# Substitutions in an antibody Fv against a DUF4258 domain-containing protein

Target, a DUF4258 domain-containing protein from the DPANN group: MDLEKLKKRLSAYKKEDIIFTTHTKIRALARNMNLEEVRNNIINPEKLVFYREQKAENVDEEKYECYFAYSENHCHEYVLVLNRKIIIVTIIDINRNWQKIIQGLKK

Starting Fv: VH: QVQLVQSGAEVKKPGASVKVSCKASGYIPFNVFMHWVRQAPGQGLEWVGMIHFNAGVSFYAQKFRGRVTMTRDTSISTAYMELSRLRSDDTAVYYCARRELDDNNNEQIYWGRGTLVTVSS VL: QAVLTQPPSVSGAPGQRVTISCTGSSSNIGGGFEVHWYQQLPGTAPKLLIYGDDERASGVPDRFSGSKSGTSASLAITGLQAEDEADYYCQSHDSSTYEDVFGGGTQLTVL

Predicted starting complex, target first:
């Protein structure tokens, strides 16, 4: 799946379809991240610049490590499990040059 | 050996728009940002914005938000910057610059020669 | 208005050492964001000189060095040569605006 197809697929979900795990909520609060902003980034994925598919635990699920850019030095990383709903299992606020991280993932 | 070839100088009246192009030679890696930086006569460098070339995601300095649009055409390795509602203080040389990482995570940046945009009545 | 503050000019004799300061704030350099340095010869586009605070770009002599401490960065040029006469700009990122920001530039004169 290419980036544009993933963006179209994400935008088909509704805000109420976006589910945070308890650990993700706690982590977001500790980092002063806005959960509504995260939901909006997912269903309006204009900031999505890179993703990598991961092995999902269940065959009916798809798992994506997604990077949503705010600048060259600021992005959000979400790990999303897609099914009928989207479960956010990881949320990271990256406040540094994240291109090196992405470059390493392609290797 | 990377060359960035910019479109030619433009003379515009206040209120008009200008669209500057920047064509890269050769292959463009997947993780390349094309920056736009301007320099008014006798002044310093000013960041206008950038576009992630592969993803097509644009980022603008607040000063230009609402007046600038950055796009690209991957089939011809070309980035574009359009600035609307021009004012005389938009007179500047507009540079494109390609920022990327090589295989060893060393930063590389290549600059175009600049495009002079003159805004006068 | 430049977000990062540089001295407007510095000068030195051939063979001497000069430094160029770049002062920011807690939202940019002080927030841990990288500082890059560009050299601009008259009538030409800028060239990358230092990236990532202290890494020299390809082909840059080791007499150029960068450093960062607190909210400030510094470019040092040792063994000053006539061809070093140029404008020098620092650049960083500002987290309050999500923008790349430049210093106002420093004109280096070799006497």
């Amino acid at each position: 799946m290419d980036l544009e197809k993933l963006k179209k697929r994400l935008s088909a979900y509704k805000k109420e379809d976006i589910i945070f795990t308890t650990h993700t909520k706690i982590r977001a609060l500790a980092r002063n991240m806005n959960l509504e902003e995260v939901r909006n980034n997912i269903i309006n994925p204009e900031k999505l610049v890179f993703y990598r598919e991961q092995k999902a635990e269940n065959v009916d699920e798809e798992k994506y490590e997604c990077y949503f850019a705010y600048s060259e030095n600021h992005c959000h990383e979400y790990v999303l499990v897609l099914n009928r709903k989207i479960i956010i299992v990881t949320i990271i606020d990256i406040n540094r040059n994240w291109q090196k991280i992405i470059q390493g993932l392609k290797k | 050996q990377v060359q960035l070839v910019q479109s030619g100088a433009e003379v515009k009246k206040p209120g008009a728009s200008v669209k500057v192009s920047c064509k890269a030679s050769g292959y463009i890696p997947f993780n390349v940002f094309m920056h736009w930086v301007r320099q008014a006569p006798g002044q310093g460098l000013e960041w206008v914005g950038m576009i992630h070339f592969n993803a097509g995601v644009s980022f603008y300095a607040q000063k230009f938000r609402g007046r600038v649009t950055m796009t690209r055409d991957t089939s011809i390795s070309t980035a574009y910057m359009e600035l609307s509602r021009l004012r005389s203080d938009d007179t500047a040389v507009y540079y494109c610059a390609r920022r990327e990482l090589d295989d060893n995570n060393n930063e590389q940046i290549y600059w175009g020669r600049g495009t002079l945009v003159t805004v006068s009545s | 208005q430049a977000v990062l503050t540089q001295p407007p000019s510095v000068s030195g004799a051939p063979g001497q050492r000069v430094t160029i300061s770049c002062t920011g704030s807690s939202s940019n350099i002080g927030g841990g964001f990288e500082v890059h340095w560009y050299q601009q010869l008259p009538g030409t586009a800028p060239k990358l000189l230092i990236y990532g605070d202290d890494e020299r770009a390809s082909g840059v002599p080791d007499r150029f060095s960068g450093s960062k401490s607190g909210t400030s960065a510094s470019l040092a040029i040792t063994g000053l040569q006539a061809e070093d006469e140029a404008d020098y700009y620092c650049q960083s990122h500002d987290s309050s605006t999500y923008e790349d920001v430049f210093g106002g530039g420093t004109q280096l004169t070799v006497l």

In the starting model, the Fv sat over target residues A69 to H74, with target E72 surrounded by side chains from both antibody chains. The heavy chain also reached target V49 and F50 on a strand, and a mostly helical stretch from N97 to K106.

All structures and outcomes here were computed, with no laboratory measurement behind them. Each variant was built on the current lead, initially the starting Fv, and compared with it. Numbering is sequential along each chain.

## Heavy-chain N104→E

Between the current lead and the N104→E variant, neither was predicted to be the better binder. This CDR-H3 position made no steady target contact as asparagine or glutamate, which probably explains why the added charge mattered little. N104 was kept.

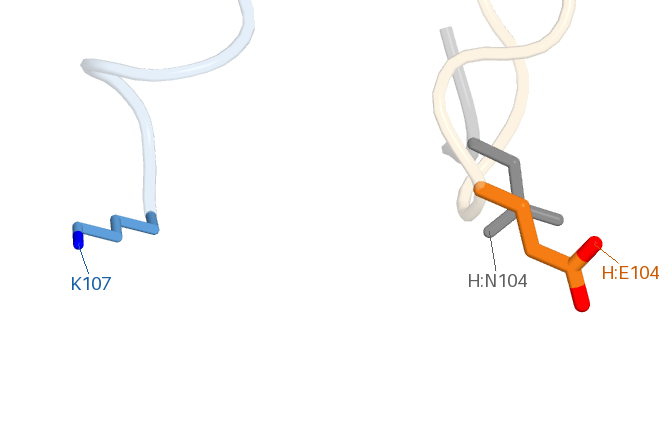
Heavy-chain N104→E is shown with target K107, with the old side chain gray, the new one orange and the target blue. Throughout, dashed lines are the polar contacts of just the one model drawn; the text follows the consensus of the predictions, so the two can differ.

## Heavy-chain H35→K

H35→K in CDR-H1 had a roughly neutral influence on predicted binding. Histidine hydrogen-bonded to target E72, while lysine packed against it and formed a salt bridge. Heavy-chain N31 and R99 gained contacts, but heavy-chain F33 and M50 and light-chain F33 lost some, so the changes may have cancelled out. H35 stayed.

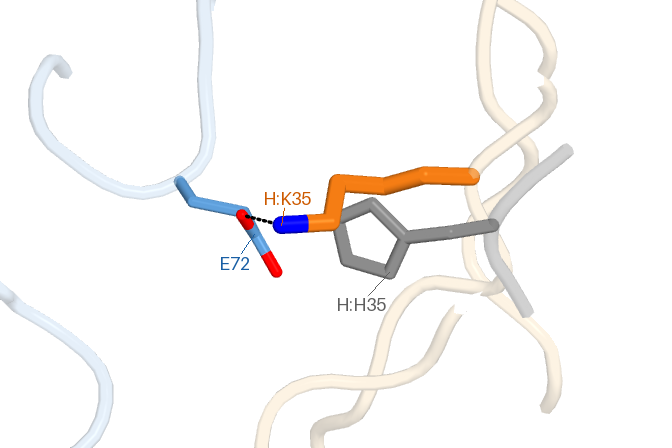
Heavy-chain H35→K is shown with target E72.

## Heavy-chain F30→Y

In the F30→Y variant, modelled binding was weaker than in the current lead. The CDR-H1 phenylalanine had rested against target F50, I102 and K106. Tyrosine's extra hydroxyl may have been hard to accommodate there, though the variant gave no reliable complex to inspect. It was dropped.

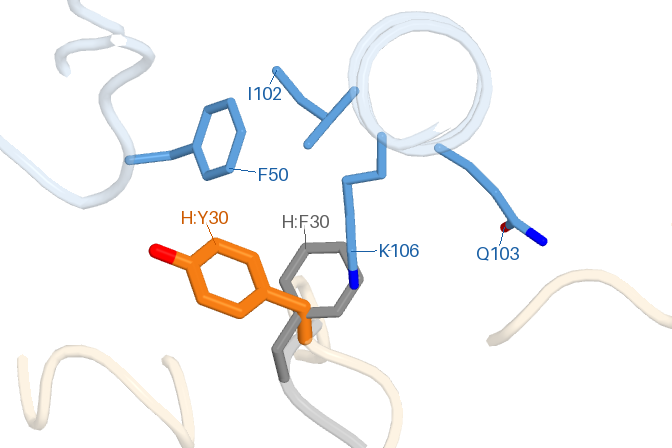
Heavy-chain F30→Y is shown with target F50, I102, Q103 and K106.

## Light-chain H93→L

H93→L greatly weakened predicted binding. In CDR-L3, histidine had hydrogen-bonded to target S71 and packed against N73. With leucine, the Fv's placement became uncertain. A leucine side chain cannot hydrogen-bond and probably suited this polar patch poorly, so H93 remained.

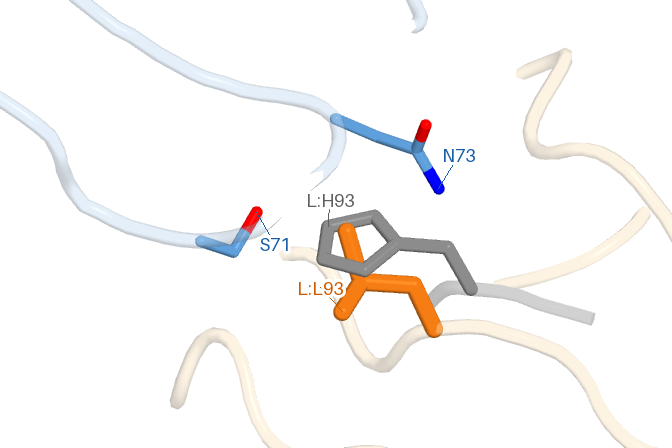
Light-chain H93→L is shown with target S71 and N73.

## Light-chain D100→G

Of the current lead and the D100→G variant, the better predicted binder was the lead. The CDR-L3 aspartate lay near the like charge of target E72, so removing it might have relieved repulsion, yet no dependable binding mode emerged. The contacts do not explain this, although glycine may have loosened the loop. D100 was retained.

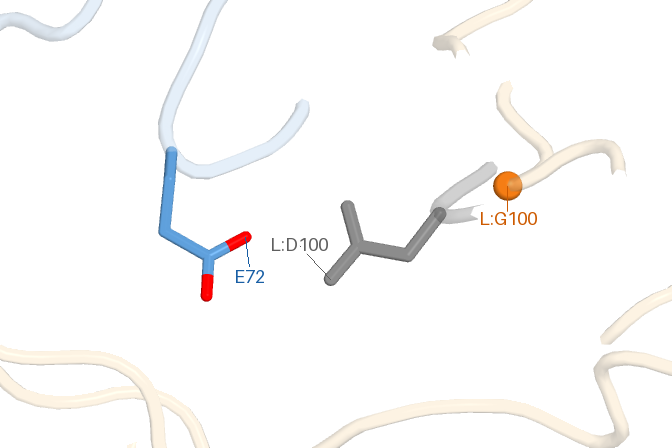
Light-chain D100→G is shown with target E72.

## Light-chain Y98→N

Y98→N in CDR-L3 disfavored binding in the model and was set aside. Tyrosine had lain against target Y70 and H74, whereas the variant could not be placed with confidence. A small amide probably could not replace the broad surface that tyrosine offered those two rings.

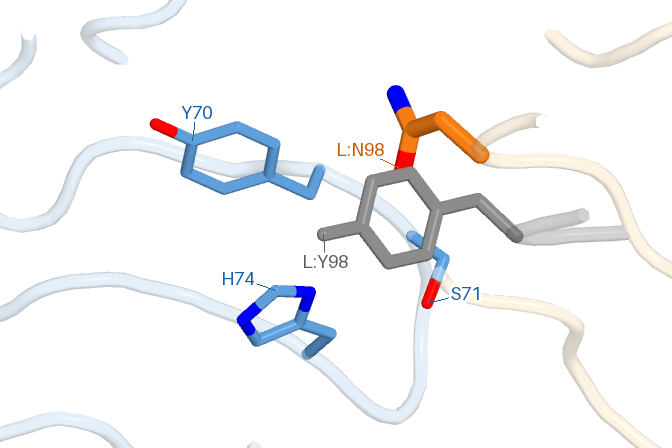
Light-chain Y98→N is shown with target Y70, S71 and H74.

## Heavy-chain R99→T

The R99→T variant was predicted to hold the target more weakly than the current lead. The CDR-H3 arginine had formed a salt bridge with target E72. Threonine is short and uncharged, making loss of that pairing the likely cause, though the variant's geometry was uncertain. R99 was kept.

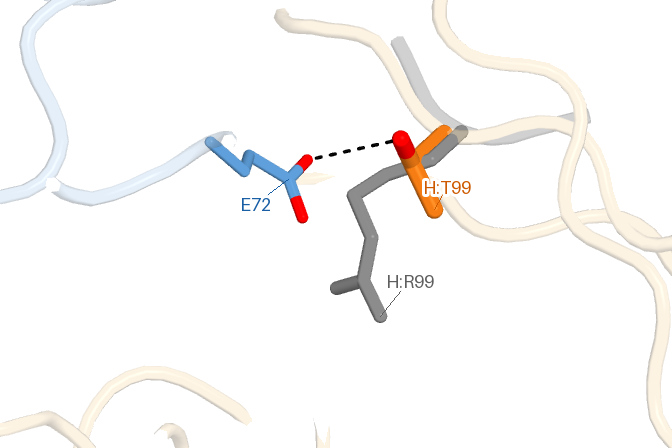
Heavy-chain R99→T is shown with target E72.

## Heavy-chain H52→A

H52→A had essentially no effect on computed binding. The CDR-H2 histidine only grazed target V49, and alanine made no steady contact, so there was apparently little to lose. Elsewhere, heavy-chain N31 gained a backbone hydrogen bond to target Q99 and heavy-chain E107 met target K100, while heavy-chain F33 left Q99. The lead was unchanged.

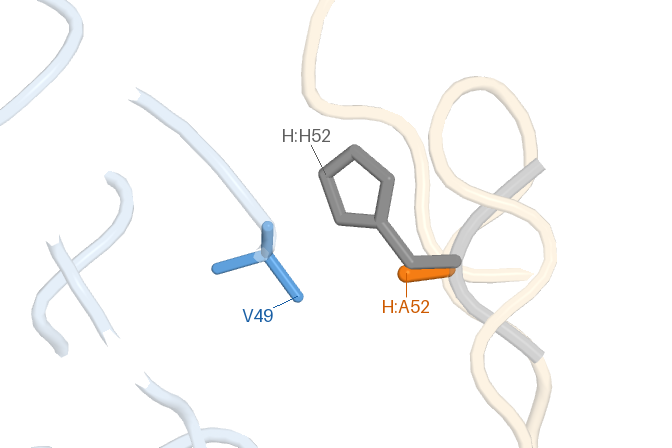
Heavy-chain H52→A is shown with target V49.

## Heavy-chain F59→V

Between the F59→V variant and the current lead, the lead was by far the better predicted binder and was retained. The CDR-H2 phenylalanine had covered target A69 and Y70. Valine, which yielded no trustworthy complex, is also hydrophobic but probably lacked the reach and flat face to cover that strand.

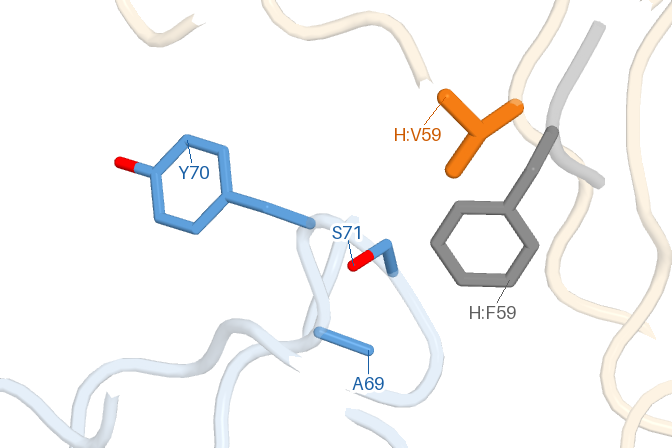
Heavy-chain F59→V is shown with target A69, Y70 and S71.

## Heavy-chain F30→I

F30→I in CDR-H1 favored predicted binding. Phenylalanine had touched target F50, I102 and K106, while isoleucine kept only K106, so the contacts alone do not explain the gain. Together with the tyrosine result, it suggested that a bulky ring fitted awkwardly here. This variant became the current lead.

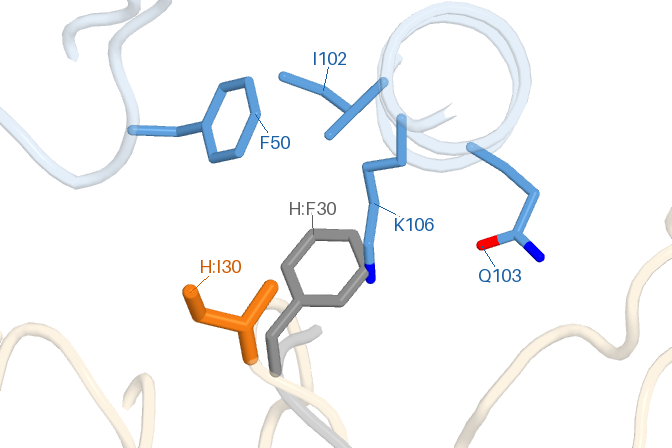
Heavy-chain F30→I is shown with target F50, I102, Q103 and K106.

## Heavy-chain M50→V

In the M50→V variant, computed binding was far weaker than in the current lead. The CDR-H2 methionine had nestled against target S71 and E72, and without it the Fv had no well-defined placement. Short, branched valine probably could not fill the space that the long, flexible side chain occupied. M50 stayed.

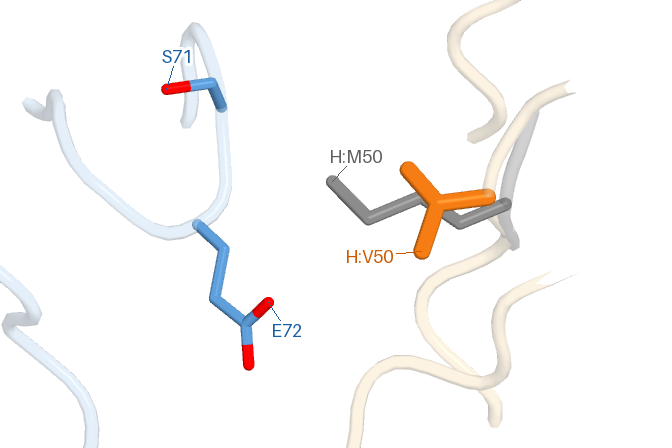
Heavy-chain M50→V is shown with target S71 and E72.

## Heavy-chain H52→Y

H52→Y sharply weakened modelled binding and was not carried forward. Histidine packed against target V49 in the current lead, while tyrosine left the complex uncertain. Since alanine had been tolerated in the starting Fv, crowding by the larger ring seemed a likelier cause than loss of the histidine contact.

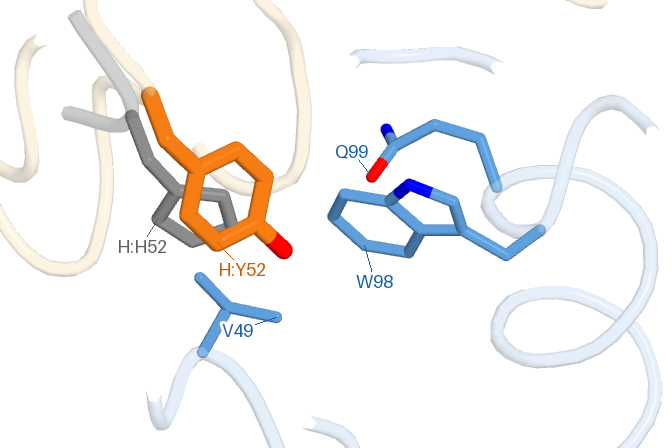
Heavy-chain H52→Y is shown with target V49, W98 and Q99.

## Heavy-chain I30→E

Of the current lead and the I30→E variant, the better predicted binder was the variant. Isoleucine had touched target K106, whereas glutamate lay against target F50 and showed no salt bridge to that lysine. In CDR-H3, heavy-chain E107 gained a salt bridge with target K100, while heavy-chain L101 lost its packing with target Q99 and heavy-chain D102 its backbone hydrogen bond to target Q103. The benefit may therefore have been partly indirect. E30 was carried forward.

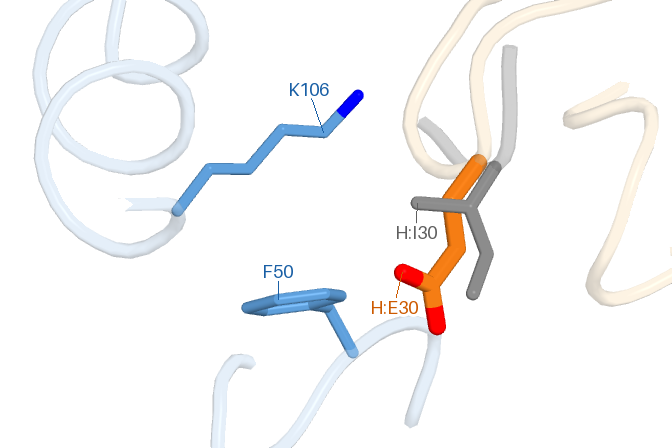
Heavy-chain I30→E is shown with target F50 and K106.

## Heavy-chain R99→N

R99→N in CDR-H3 disfavored predicted binding. The salt bridge with target E72 disappeared and the Fv docked differently, with asparagine touching and hydrogen-bonding to target T22. As with threonine, a short neutral residue seemed unable to stand in for the charged anchor. R99 remained.

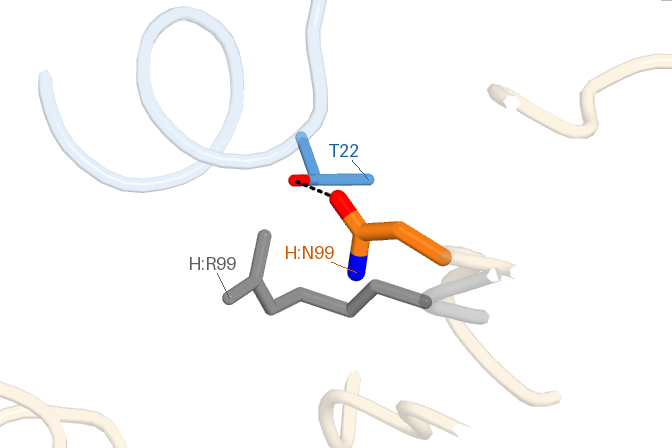
Heavy-chain R99→N is shown with target T22, with the previous Fv superimposed on the new pose.

## Heavy-chain P29→K

With P29→K, binding was expected to be weaker than in the current lead. The CDR-H1 proline made no steady target contact and lysine merely brushed target Q103, so the contacts offer little explanation. Proline's rigidity may have helped shape the loop. It was kept.

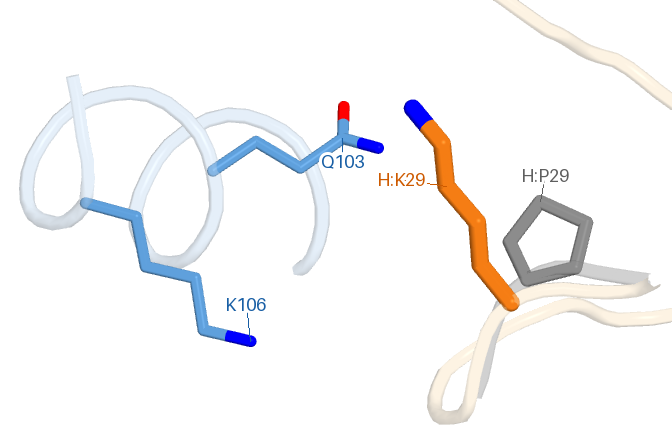
Heavy-chain P29→K is shown with target Q103 and K106.

## Heavy-chain N31→S

N31→S improved predicted binding. The CDR-H1 asparagine had packed against target F50 and I102 and made a backbone hydrogen bond to Q99. Serine kept F50, gave up I102, hydrogen-bonded to Q99 and added a backbone hydrogen bond to target Q103. Heavy-chain L101 also gained a backbone hydrogen bond to Q103. The smaller polar side chain may have let both loops settle against the target helix. This variant became the current lead.

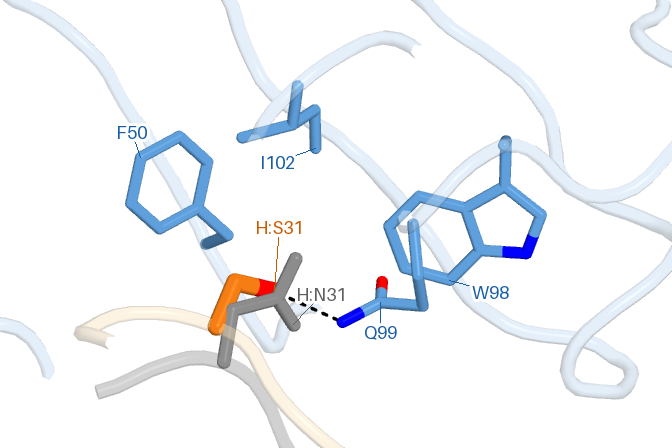
Heavy-chain N31→S is shown with target F50, W98, Q99 and I102.

## Heavy-chain F30→E and N31→S together

The best design overall carried heavy-chain F30→E, reached by way of isoleucine, and N31→S, with the light chain unchanged. It was predicted to bind far better than the starting Fv, and its interface was modelled with confidence.

Final Fv: VH: QVQLVQSGAEVKKPGASVKVSCKASGYIPESVFMHWVRQAPGQGLEWVGMIHFNAGVSFYAQKFRGRVTMTRDTSISTAYMELSRLRSDDTAVYYCARRELDDNNNEQIYWGRGTLVTVSS VL: QAVLTQPPSVSGAPGQRVTISCTGSSSNIGGGFEVHWYQQLPGTAPKLLIYGDDERASGVPDRFSGSKSGTSASLAITGLQAEDEADYYCQSHDSSTYEDVFGGGTQLTVL

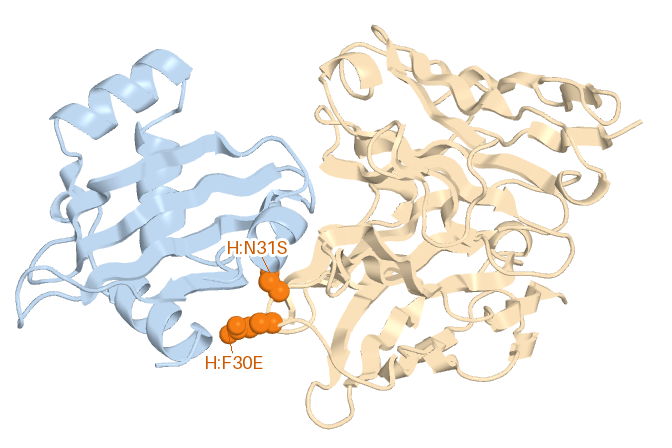
The whole final complex is shown with the target pale blue, the Fv pale orange, and heavy-chain E30 and S31 as orange spheres.

## What the target wants from a binder

Around target S71 to N73, the predictions favored a positive charge at heavy-chain R99, a long flexible side chain at heavy-chain M50 and a hydrogen-bonding one at light-chain H93. On either side of target Y70's contacts with the Fv, they favored aromatic rings, namely heavy-chain F59 and light-chain Y98. Toward target F50 and the helix, they preferred a non-aromatic residue at heavy-chain position 30, with glutamate the best tried, and small polar serine at 31. In the final model, heavy-chain E107 and light-chain E34 both formed salt bridges with target K100, though neither was varied.

The predictions argued against shortening heavy-chain M50, F59 or R99 or light-chain Y98, making light-chain H93 hydrophobic, or placing tyrosine at heavy-chain 30 or 52. Heavy-chain H35→K, H52→A and N104→E were tolerated without predicted benefit. Heavy-chain P29 and light-chain D100 fared better than the replacements tried, even though their contacts gave little reason to keep them.